Q: What is the target, and where does the antibody sit on it?

A: It is a ParE-like toxin domain from a bacterial type II toxin-antitoxin system. The site spans the N-terminal strand, neighbouring strands with a connecting loop, and adjacent helices.

Q: The target sequence is: MKVYETQKFRRLREKLKSNTEKDALKNAIVEVVKNPLAYKKLKGEFKDMRRYKYTIDGQERRLIFKIEGDILYLVSFGPREGIYK

The starting antibody Fv, with heavy (HC) and light (LC) chains, is: VH: DVQLQESGPSLVKPSQTLSLTCSVTGDSISRATWSWIRKFPGNRLEYMGYVSFKGRTFYNPSLKSRISITRDTSKNQYYLDLNSVTTEDTATYYCANGGLEYWGQGTLVTVSA VL: DIVLTQSPATLSVTPGNSVSLSCRASQSIILFLHWYQQKSHESPRLLIKFATMSLSGIPSRFSGSGSGTDFTLSINSVETEDFGMYFCQQSLRPSDTFGGGTKLEIK

Backbone model:
């Protein structure tokens, strides 16, 4: 499976400074690429997106991705608020 | 179970178009992404580009004006055309899936007068 | 463009010894680094994907580590069938790029 990042994902990733945040994101990506179809599609206007939830110091984060054929797009990550913008 | 095999000429003259075919068995090409890679003398590998499951293409910028990747889903084949070749295009050409997990056997193409 | 630098260029080893092969990226590629083996007159064989994930059927003596810019392929107790070329490849940024390779040869 080919994996790409969107420009939004790249901008968010390049702003990360905390090693804890970087490691958590890396681990989330690893879990998603192991079995990406195990994560159900979202509902509503983002129905083509899927999410993986992870936690940093008790606070929820989400990794948002999309699967089109055999291509996985890393779309966004972070706290629940504003993640879909 | 997925198998890929390159076919085409082994010798091409400078300024001609190098045309190769990849035949895929064990899976439908319409549902996946398919790549071309080449290996130069001296063991340098170069990713050339892909055609996606939707038929979208990506080309290595170093080749963009010369390269075309197409497919024929009814024959389960995809193709490489490289225009205006020079002796520097002499390489072993491989077809592979998008994740580069399954590779063809490779075909040596020599560009010589 | 992301440059992958592999070292050493050649590694001579007696079978039974363990080795480590290095791949360094010019900028962070997170975990989007893959390792290939290529023996003479064969196609590349994917050993490790996403820095650490072994493919099915790959001997357990092969393992990958690292993230960001520094990656390692380790071969514990090298066997005679392991001699050949090893390449790293990044897939974070199209166009994908390959390292220059490490030749593993018998000492």
């Amino acid at each position: 499976m080919k994996v790409y990042e969107t420009q939004k994902f790249r901008r968010l990733r390049e702003k990360l400074k905390s090693n804890t945040e970087k490691d958590a994101l890396k681990n989330a990506i690893v879990e998603v690429v192991k079995n990406p179809l195990a994560y159900k599609k979202l509902k509503g206007e983002f129905k083509d997106m899927r999410r993986y939830k992870y936690t940093i110091d008790g606070q929820e984060r989400r990794l948002i991705f999309k699967i089109e054929g055999d291509i996985l797009y890393l779309v966004s990550f972070g706290p629940r608020e504003g993640i879909y913008k | 179970d997925v198998q890929l095999q390159e076919s085409g000429p082994s010798l091409v003259k400078p300024s001609q178009t190098l045309s190769l075919t990849c035949s895929v068995t064990g899976d439908s090409i319409s549902r996946a992404t398919w790549s071309w890679i080449r290996k130069f003398p001296g063991n340098r590998l170069e990713y050339m580009g892909y055609v996606s499951f939707k038929g979208r293409t990506f080309y290595n910028p170093s080749l963009k004006s010369r390269i075309s990747i197409t497919r024929d889903t009814s024959k389960n084949q995809y193709y490489l055309d490289l225009n205006s070749v020079t002796t520097e295009d002499t390489a072993t050409y491989y077809c592979a899936n998008g994740g580069l997990e399954y590779w063809g056997q490779g075909t040596l193409v020599t560009v010589s007068a | 463009d992301i440059v992958l630098t592999q070292s050493p260029a050649t590694l001579s080893v007696t079978p039974g010894n363990s080795v480590s092969l290095s791949c360094r990226a010019s900028q962070s590629i997170i975990l989007f680094l893959h390792w290939y083996q290529q023996k003479s007159h064969e196609s590349p064989r994917l050993l490790i994907k996403f820095a650490t994930m072994s493919l099915s059927g790959i001997p357990s003596r092969f393992s990958g580590s690292g993230s960001g810019t520094d990656f390692t392929l380790s071969i514990n107790s090298v066997e005679t069938e392991d001699f050949g070329m090893y390449f790293c490849q990044q897939s974070l940024r199209p166009s994908d790029t390959f390292g220059g390779g490490t030749k593993l040869e018998i000492k």

How should I read the results?

A: All structures and binding effects here come from computer prediction, with no laboratory measurement. Numbering is sequential along each chain, rather than by an antibody scheme. Antibody residues carry HC or LC, and unlabelled residues are the target's.

Q: What does HC G98Q, in CDR-H3, do to the starting design?

A: Predicted affinity is lower. HC Gly98 hydrogen-bonds to Lys2 through its backbone. Glutamine rests against Lys2 and hydrogen-bonds to Tyr4, but the backbone bond goes, as does the contact of HC Tyr50 with Lys2. The long side chain may crowd this spot.

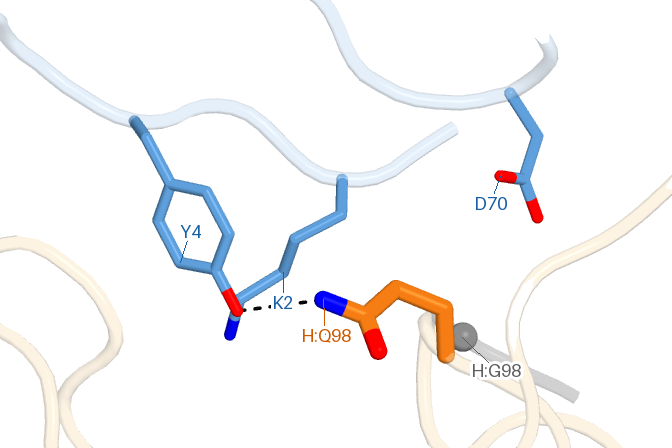
HC G98Q is shown with target Lys2, Tyr4 and Asp70, with the old side chain gray, the new one orange and target residues blue. In every panel, a dashed line is a polar contact in that particular model; only those that persist from model to model count as bonds in the text.

Q: What about LC P94A, in CDR-L3?

A: The mutant scores about level with the start. The proline lies against Tyr4, whereas alanine makes no lasting contact. Small shifts elsewhere, including HC Phe53 reaching Ile71, may compensate.

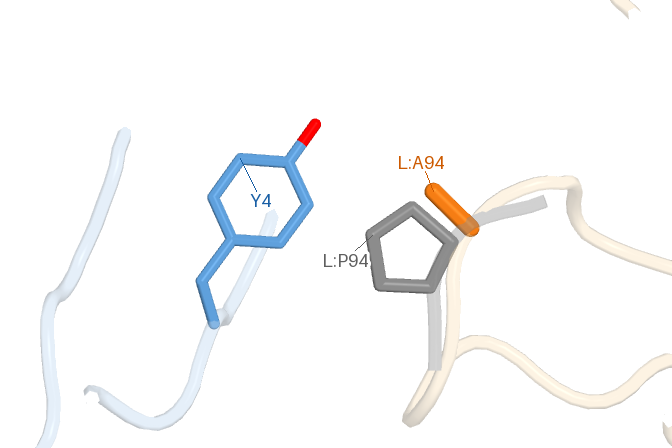
LC P94A is shown beside target Tyr4.

Q: And LC D96T, in the same loop?

A: The modelled interface deteriorates. LC Asp96 forms a salt bridge with Lys2, which neutral threonine cannot replace. The mutant has no reliable placement on the target, suggesting that the charge pair helps anchor it.

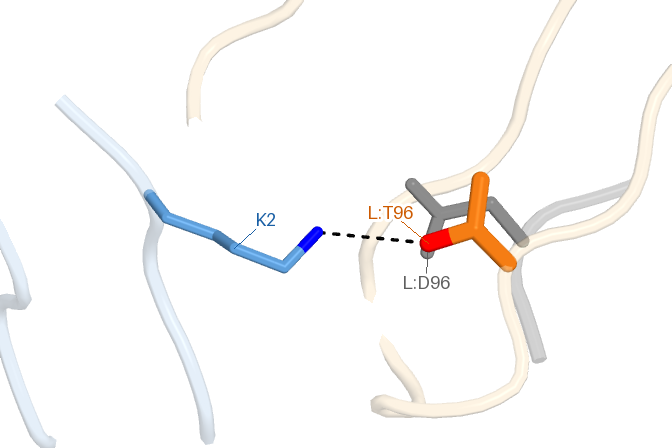
LC D96T appears with target Lys2.

Q: How does HC F53Y, in CDR-H2, fare?

A: Predicted affinity is essentially unchanged. Either ring rests on Glu68 and Gly69, and the added hydroxyl finds no partner on the target.

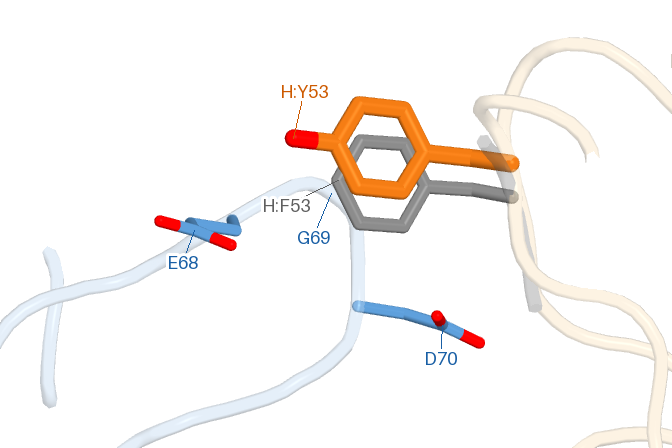
HC F53Y is drawn with target Glu68, Gly69 and Asp70.

Q: What happens with HC G98N?

A: It scores about the same as the start. Asparagine trades the backbone bond to Lys2 for contact with Lys2 and Asp70, plus a hydrogen bond to the Asp70 backbone. HC Tyr50 again loses Lys2, but this shorter amide seems easier to accommodate than glutamine.

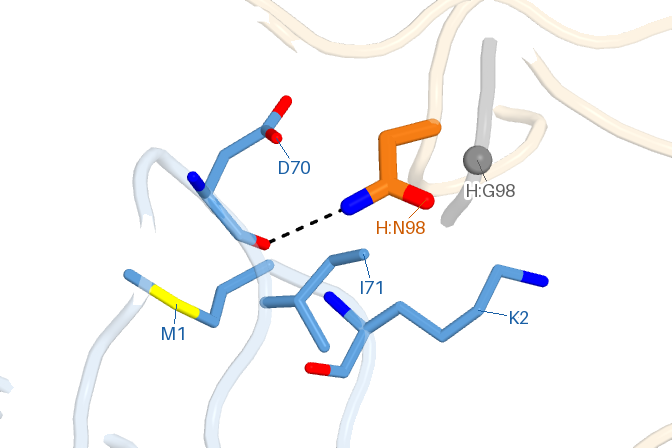
HC G98N is shown among target Met1, Lys2, Asp70 and Ile71.

Q: What does LC D96W do?

A: Predicted affinity is far lower. The salt bridge to Lys2 is removed, and no dependable binding arrangement emerges. Tryptophan probably adds crowding to the loss of charge, which would explain why it fares worse than threonine.

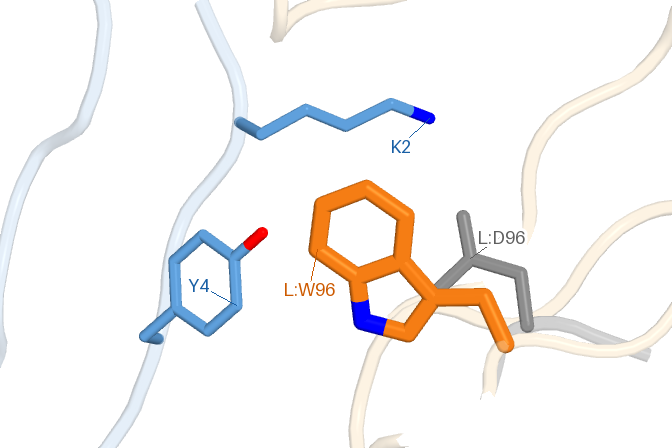
LC D96W appears with target Lys2 and Tyr4.

Q: And LC L31S, in CDR-L1, together with LC D96T?

A: This mutant scores far below the start. LC Leu31 sits against Lys26, Ile29 and Val30 on a helix, a largely nonpolar patch that small, polar serine would cover poorly. The Lys2 salt bridge goes too, and the placement is uncertain. Since LC D96T alone costs less, serine appears to add to the damage.

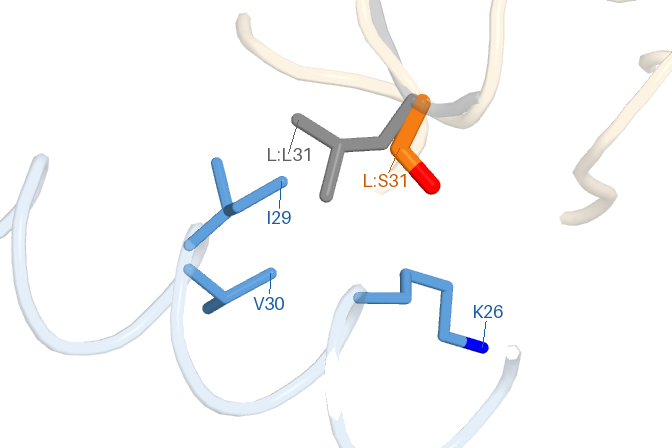
LC L31S is shown with target Lys26, Ile29 and Val30, with the mutant laid onto the earlier design's pose.

Q: What about LC F32M with LC D96Q?

A: The modelled interface deteriorates sharply. LC Phe32, in CDR-L1, covers the hydrophobic Val3, Ile29 and Leu74. Methionine lacks its flat ring, and glutamine lacks the charge that pairs with Lys2. The complex cannot be modelled with confidence, and the blame cannot be divided between the mutations.

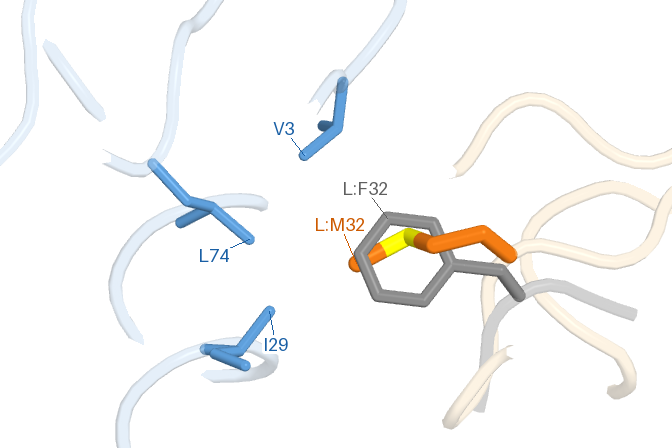
LC F32M is drawn with target Val3, Ile29 and Leu74.

Q: How does LC L31D turn out?

A: Predicted affinity is much lower, with no trustworthy placement. Aspartate could in principle pair with Lys26, but the leucine also covers Ile29 and Val30. Burying a charge against those residues is probably costly.

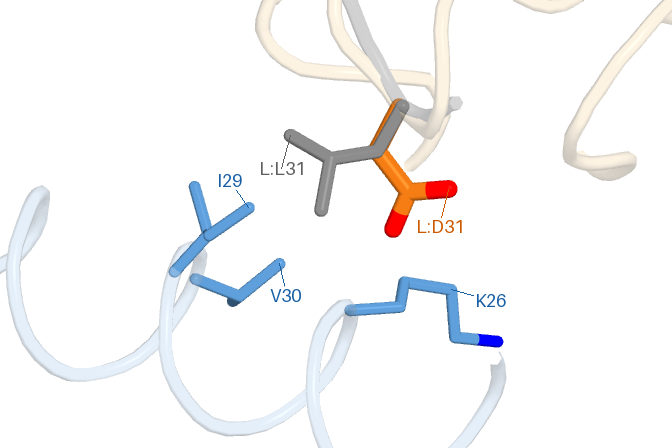
LC L31D is shown against target Lys26, Ile29 and Val30.

Q: What is the effect of HC T33Y, in CDR-H1?

A: It scores below the start. HC Thr33 hydrogen-bonds to Asp70 through both backbone and side chain. Tyrosine keeps only the backbone bond while spreading over Gly69, Asp70 and Ile71, and HC Tyr50 loses Lys2 and Tyr4. The extra bulk apparently displaces more useful contacts.

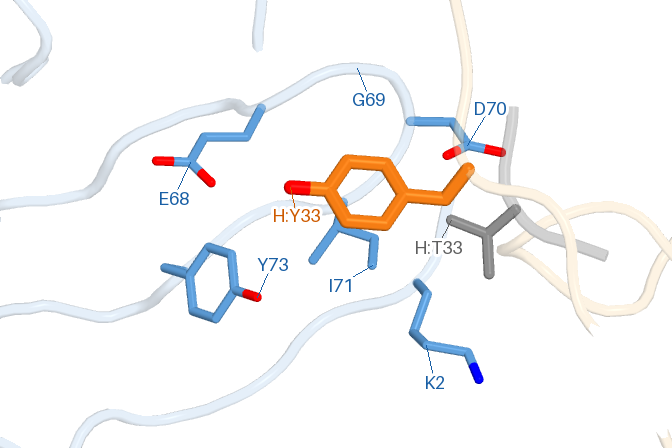
HC T33Y appears with target Lys2, Glu68, Gly69, Asp70, Ile71 and Tyr73.

Q: And LC F50M, in CDR-L2?

A: The modelled interface holds roughly steady. The ring lies on Val3 and Val33, while methionine only grazes Ile29 and Val33. LC Leu31 also loses some packing, but new hydrogen bonds, from LC Leu92 to Glu5 and LC Asp96 to Tyr4, may offset this.

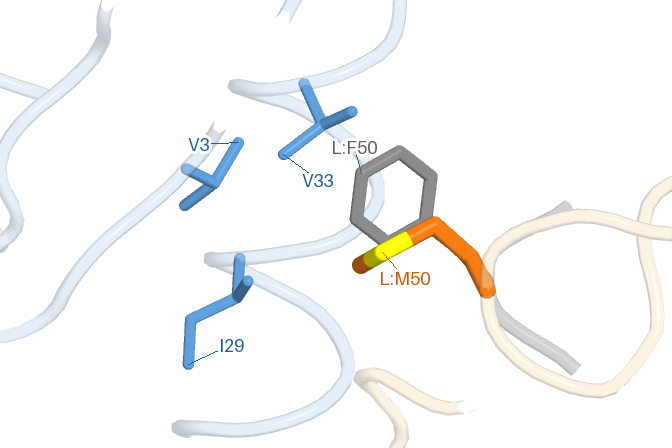
LC F50M is drawn with target Val3, Ile29 and Val33.

Q: What does HC A32K, in CDR-H1, bring?

A: Predicted affinity is higher, and this becomes the best design so far. Alanine hardly reaches Asp70, whereas lysine lies against it. The opposite charges may help, although no salt bridge appears. HC Thr33 gains contact with Lys2 and HC Tyr50 with Ile71, while HC Phe53 loses Glu68.

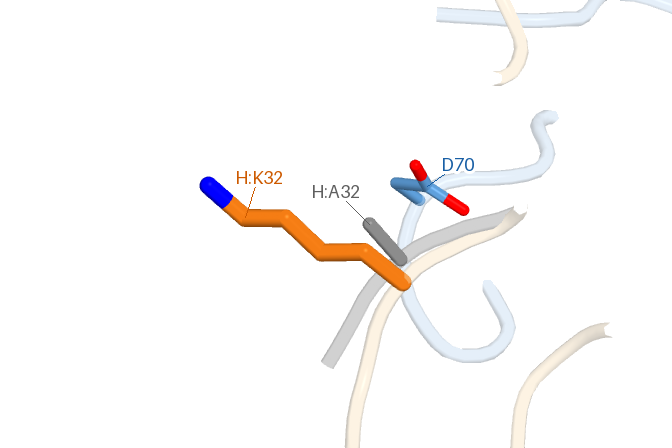
HC A32K is shown beside target Asp70.

Q: What happens when LC L92I, in CDR-L3, is added?

A: The modelled interface improves greatly, so this mutation is also carried forward. Both residues touch Glu5, but isoleucine adds a backbone-to-backbone hydrogen bond with it, while LC Phe32 loses Ile29. Branching near the backbone may favor a strand-like shape. That bond also appeared with LC F50M without a net gain, so it may not be the whole explanation.

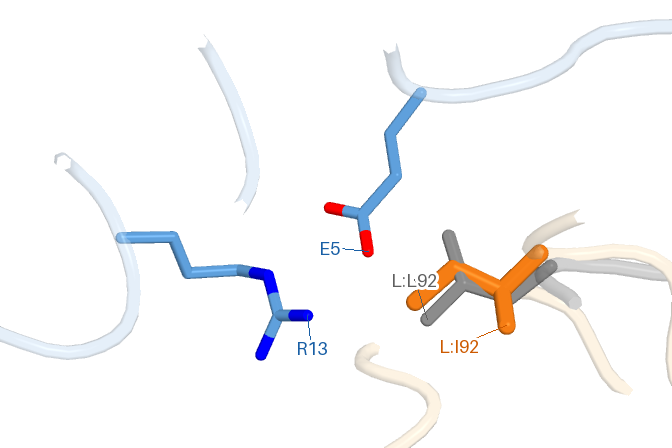
LC L92I appears with target Glu5 and Arg13.

Q: What about LC I30Q, in CDR-L1?

A: It scores below the best design so far, where LC Ile30 touches Arg13, Lys26 and Ile29. Glutamine keeps only Arg13, suggesting that a nonpolar side chain bridges these helical residues better.

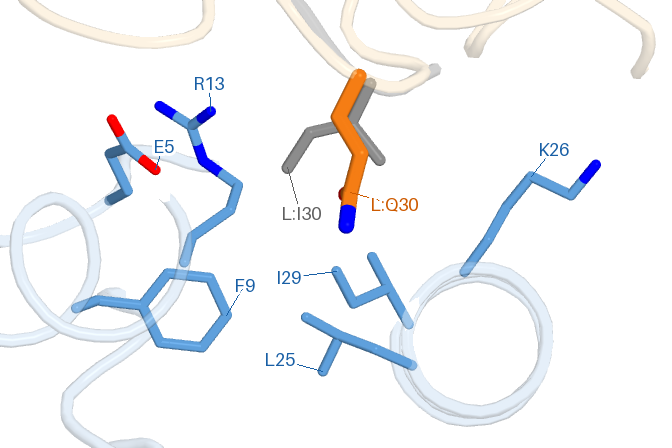
LC I30Q is drawn among target Glu5, Phe9, Arg13, Leu25, Lys26 and Ile29.

Q: And LC F50I?

A: Predicted affinity is lower. Isoleucine merely brushes Val30 and Val33, giving up the ring's packing on Val3 and Val33. LC Phe32 regains Ile29 and LC Ser67 hydrogen-bonds to Lys26, but LC Leu31 loses Ile29, and a hydrogen bond from HC Tyr47 to Lys2 disappears. Isoleucine may adapt less well here than flexible methionine, though their backgrounds differ.

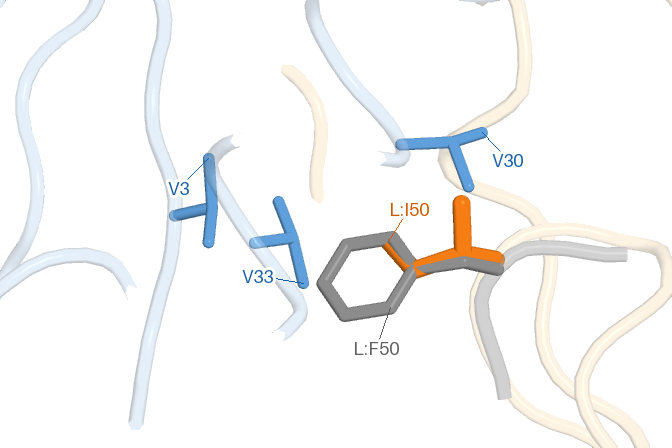
LC F50I is shown with target Val3, Val30 and Val33.

Q: How do LC F32K and LC F50Y fare together?

A: The mutant scores far below the best design so far and has no reliable placement. The original rings cover Val3, Leu74 and Val33. Adding a charge and a hydroxyl plausibly disrupts this hydrophobic packing, but neither mutation is seen alone.

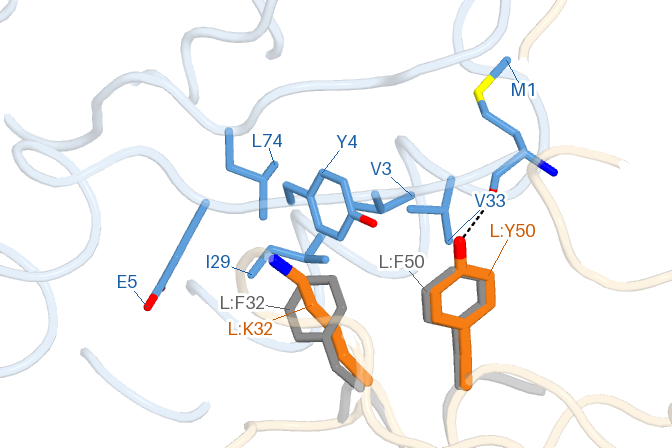
LC F32K and LC F50Y appear with target Met1, Val3, Tyr4, Glu5, Ile29, Val33 and Leu74.

Q: What does HC G99F, in CDR-H3, do?

A: Predicted affinity barely moves. Glycine only skims Met1 and Lys2, while phenylalanine settles against Met1. That gain seems to be cancelled as HC Thr33 and HC Tyr47 lose Lys2, and HC Tyr50 loses Tyr4.

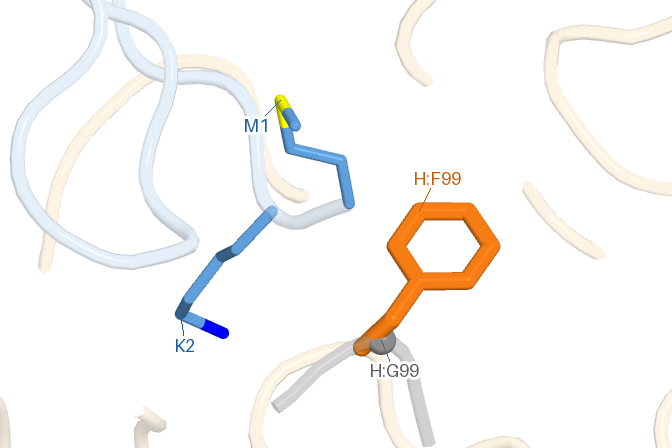
HC G99F is drawn with target Met1 and Lys2.

Q: What about LC L31I with LC D96E?

A: The modelled interface improves, and both mutations are kept. Isoleucine retains the contacts with Lys26, Ile29 and Val30. Glutamate preserves the Lys2 salt bridge and the Tyr4 hydrogen bond present by this stage, and its longer chain also rests on Tyr4. LC Phe32 regains Ile29, while HC Thr33 loses Ile71. Both mutations conserve the original chemistry, and neither can be credited separately.

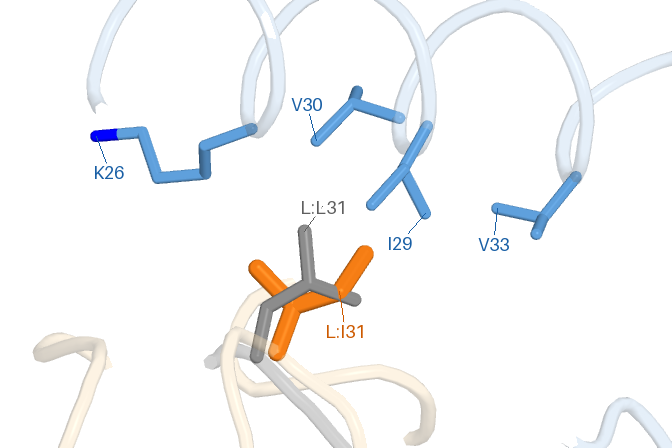
LC L31I is shown with target Lys26, Ile29, Val30 and Val33.

Q: Which design is best overall?

A: The one combining HC A32K with LC L31I, LC L92I and LC D96E. It scores far above the start, and its interface is predicted with confidence.

Its sequence is: VH: DVQLQESGPSLVKPSQTLSLTCSVTGDSISRKTWSWIRKFPGNRLEYMGYVSFKGRTFYNPSLKSRISITRDTSKNQYYLDLNSVTTEDTATYYCANGGLEYWGQGTLVTVSA VL: DIVLTQSPATLSVTPGNSVSLSCRASQSIIIFLHWYQQKSHESPRLLIKFATMSLSGIPSRFSGSGSGTDFTLSINSVETEDFGMYFCQQSIRPSETFGGGTKLEIK

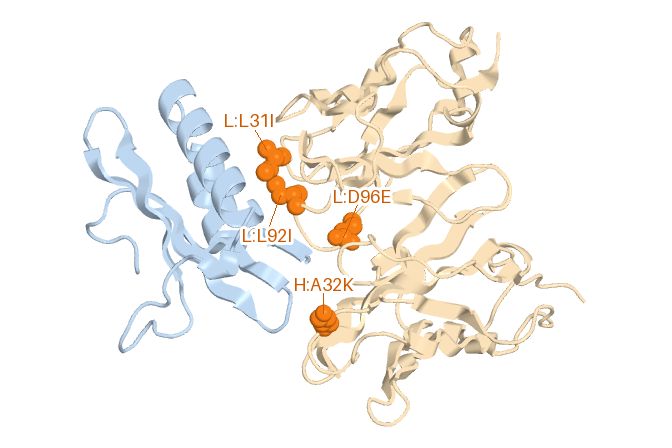
The whole final complex is shown with the target pale blue, the binder pale orange and side chains that differ from the start as orange spheres.

Q: What does this target want from a binder?

A: The predictions favor an acidic residue at LC 96 to pair with Lys2, supported by HC Tyr47, HC Tyr50 and the HC Gly98 backbone. Along the same strand, they favor isoleucine at LC 92, with its backbone bonded to Glu5. At Asp70, they favor lysine at HC 32 beside a small hydrogen-bonding threonine at HC 33.

The nonpolar surface of Val3, Ile29, Val30, Val33 and Leu74 is best matched in these models by isoleucine at LC 30, leucine or isoleucine at LC 31, and phenylalanine at LC 32 and LC 50, with methionine tolerated at LC 50.

They disfavor losing the charge at LC 96, putting polar or charged groups on that nonpolar surface, and introducing tyrosine at HC 33, glutamine at HC 98 or isoleucine at LC 50. HC 53, HC 99 and LC 94 tolerate the substitutions tried, with no clear predicted gain.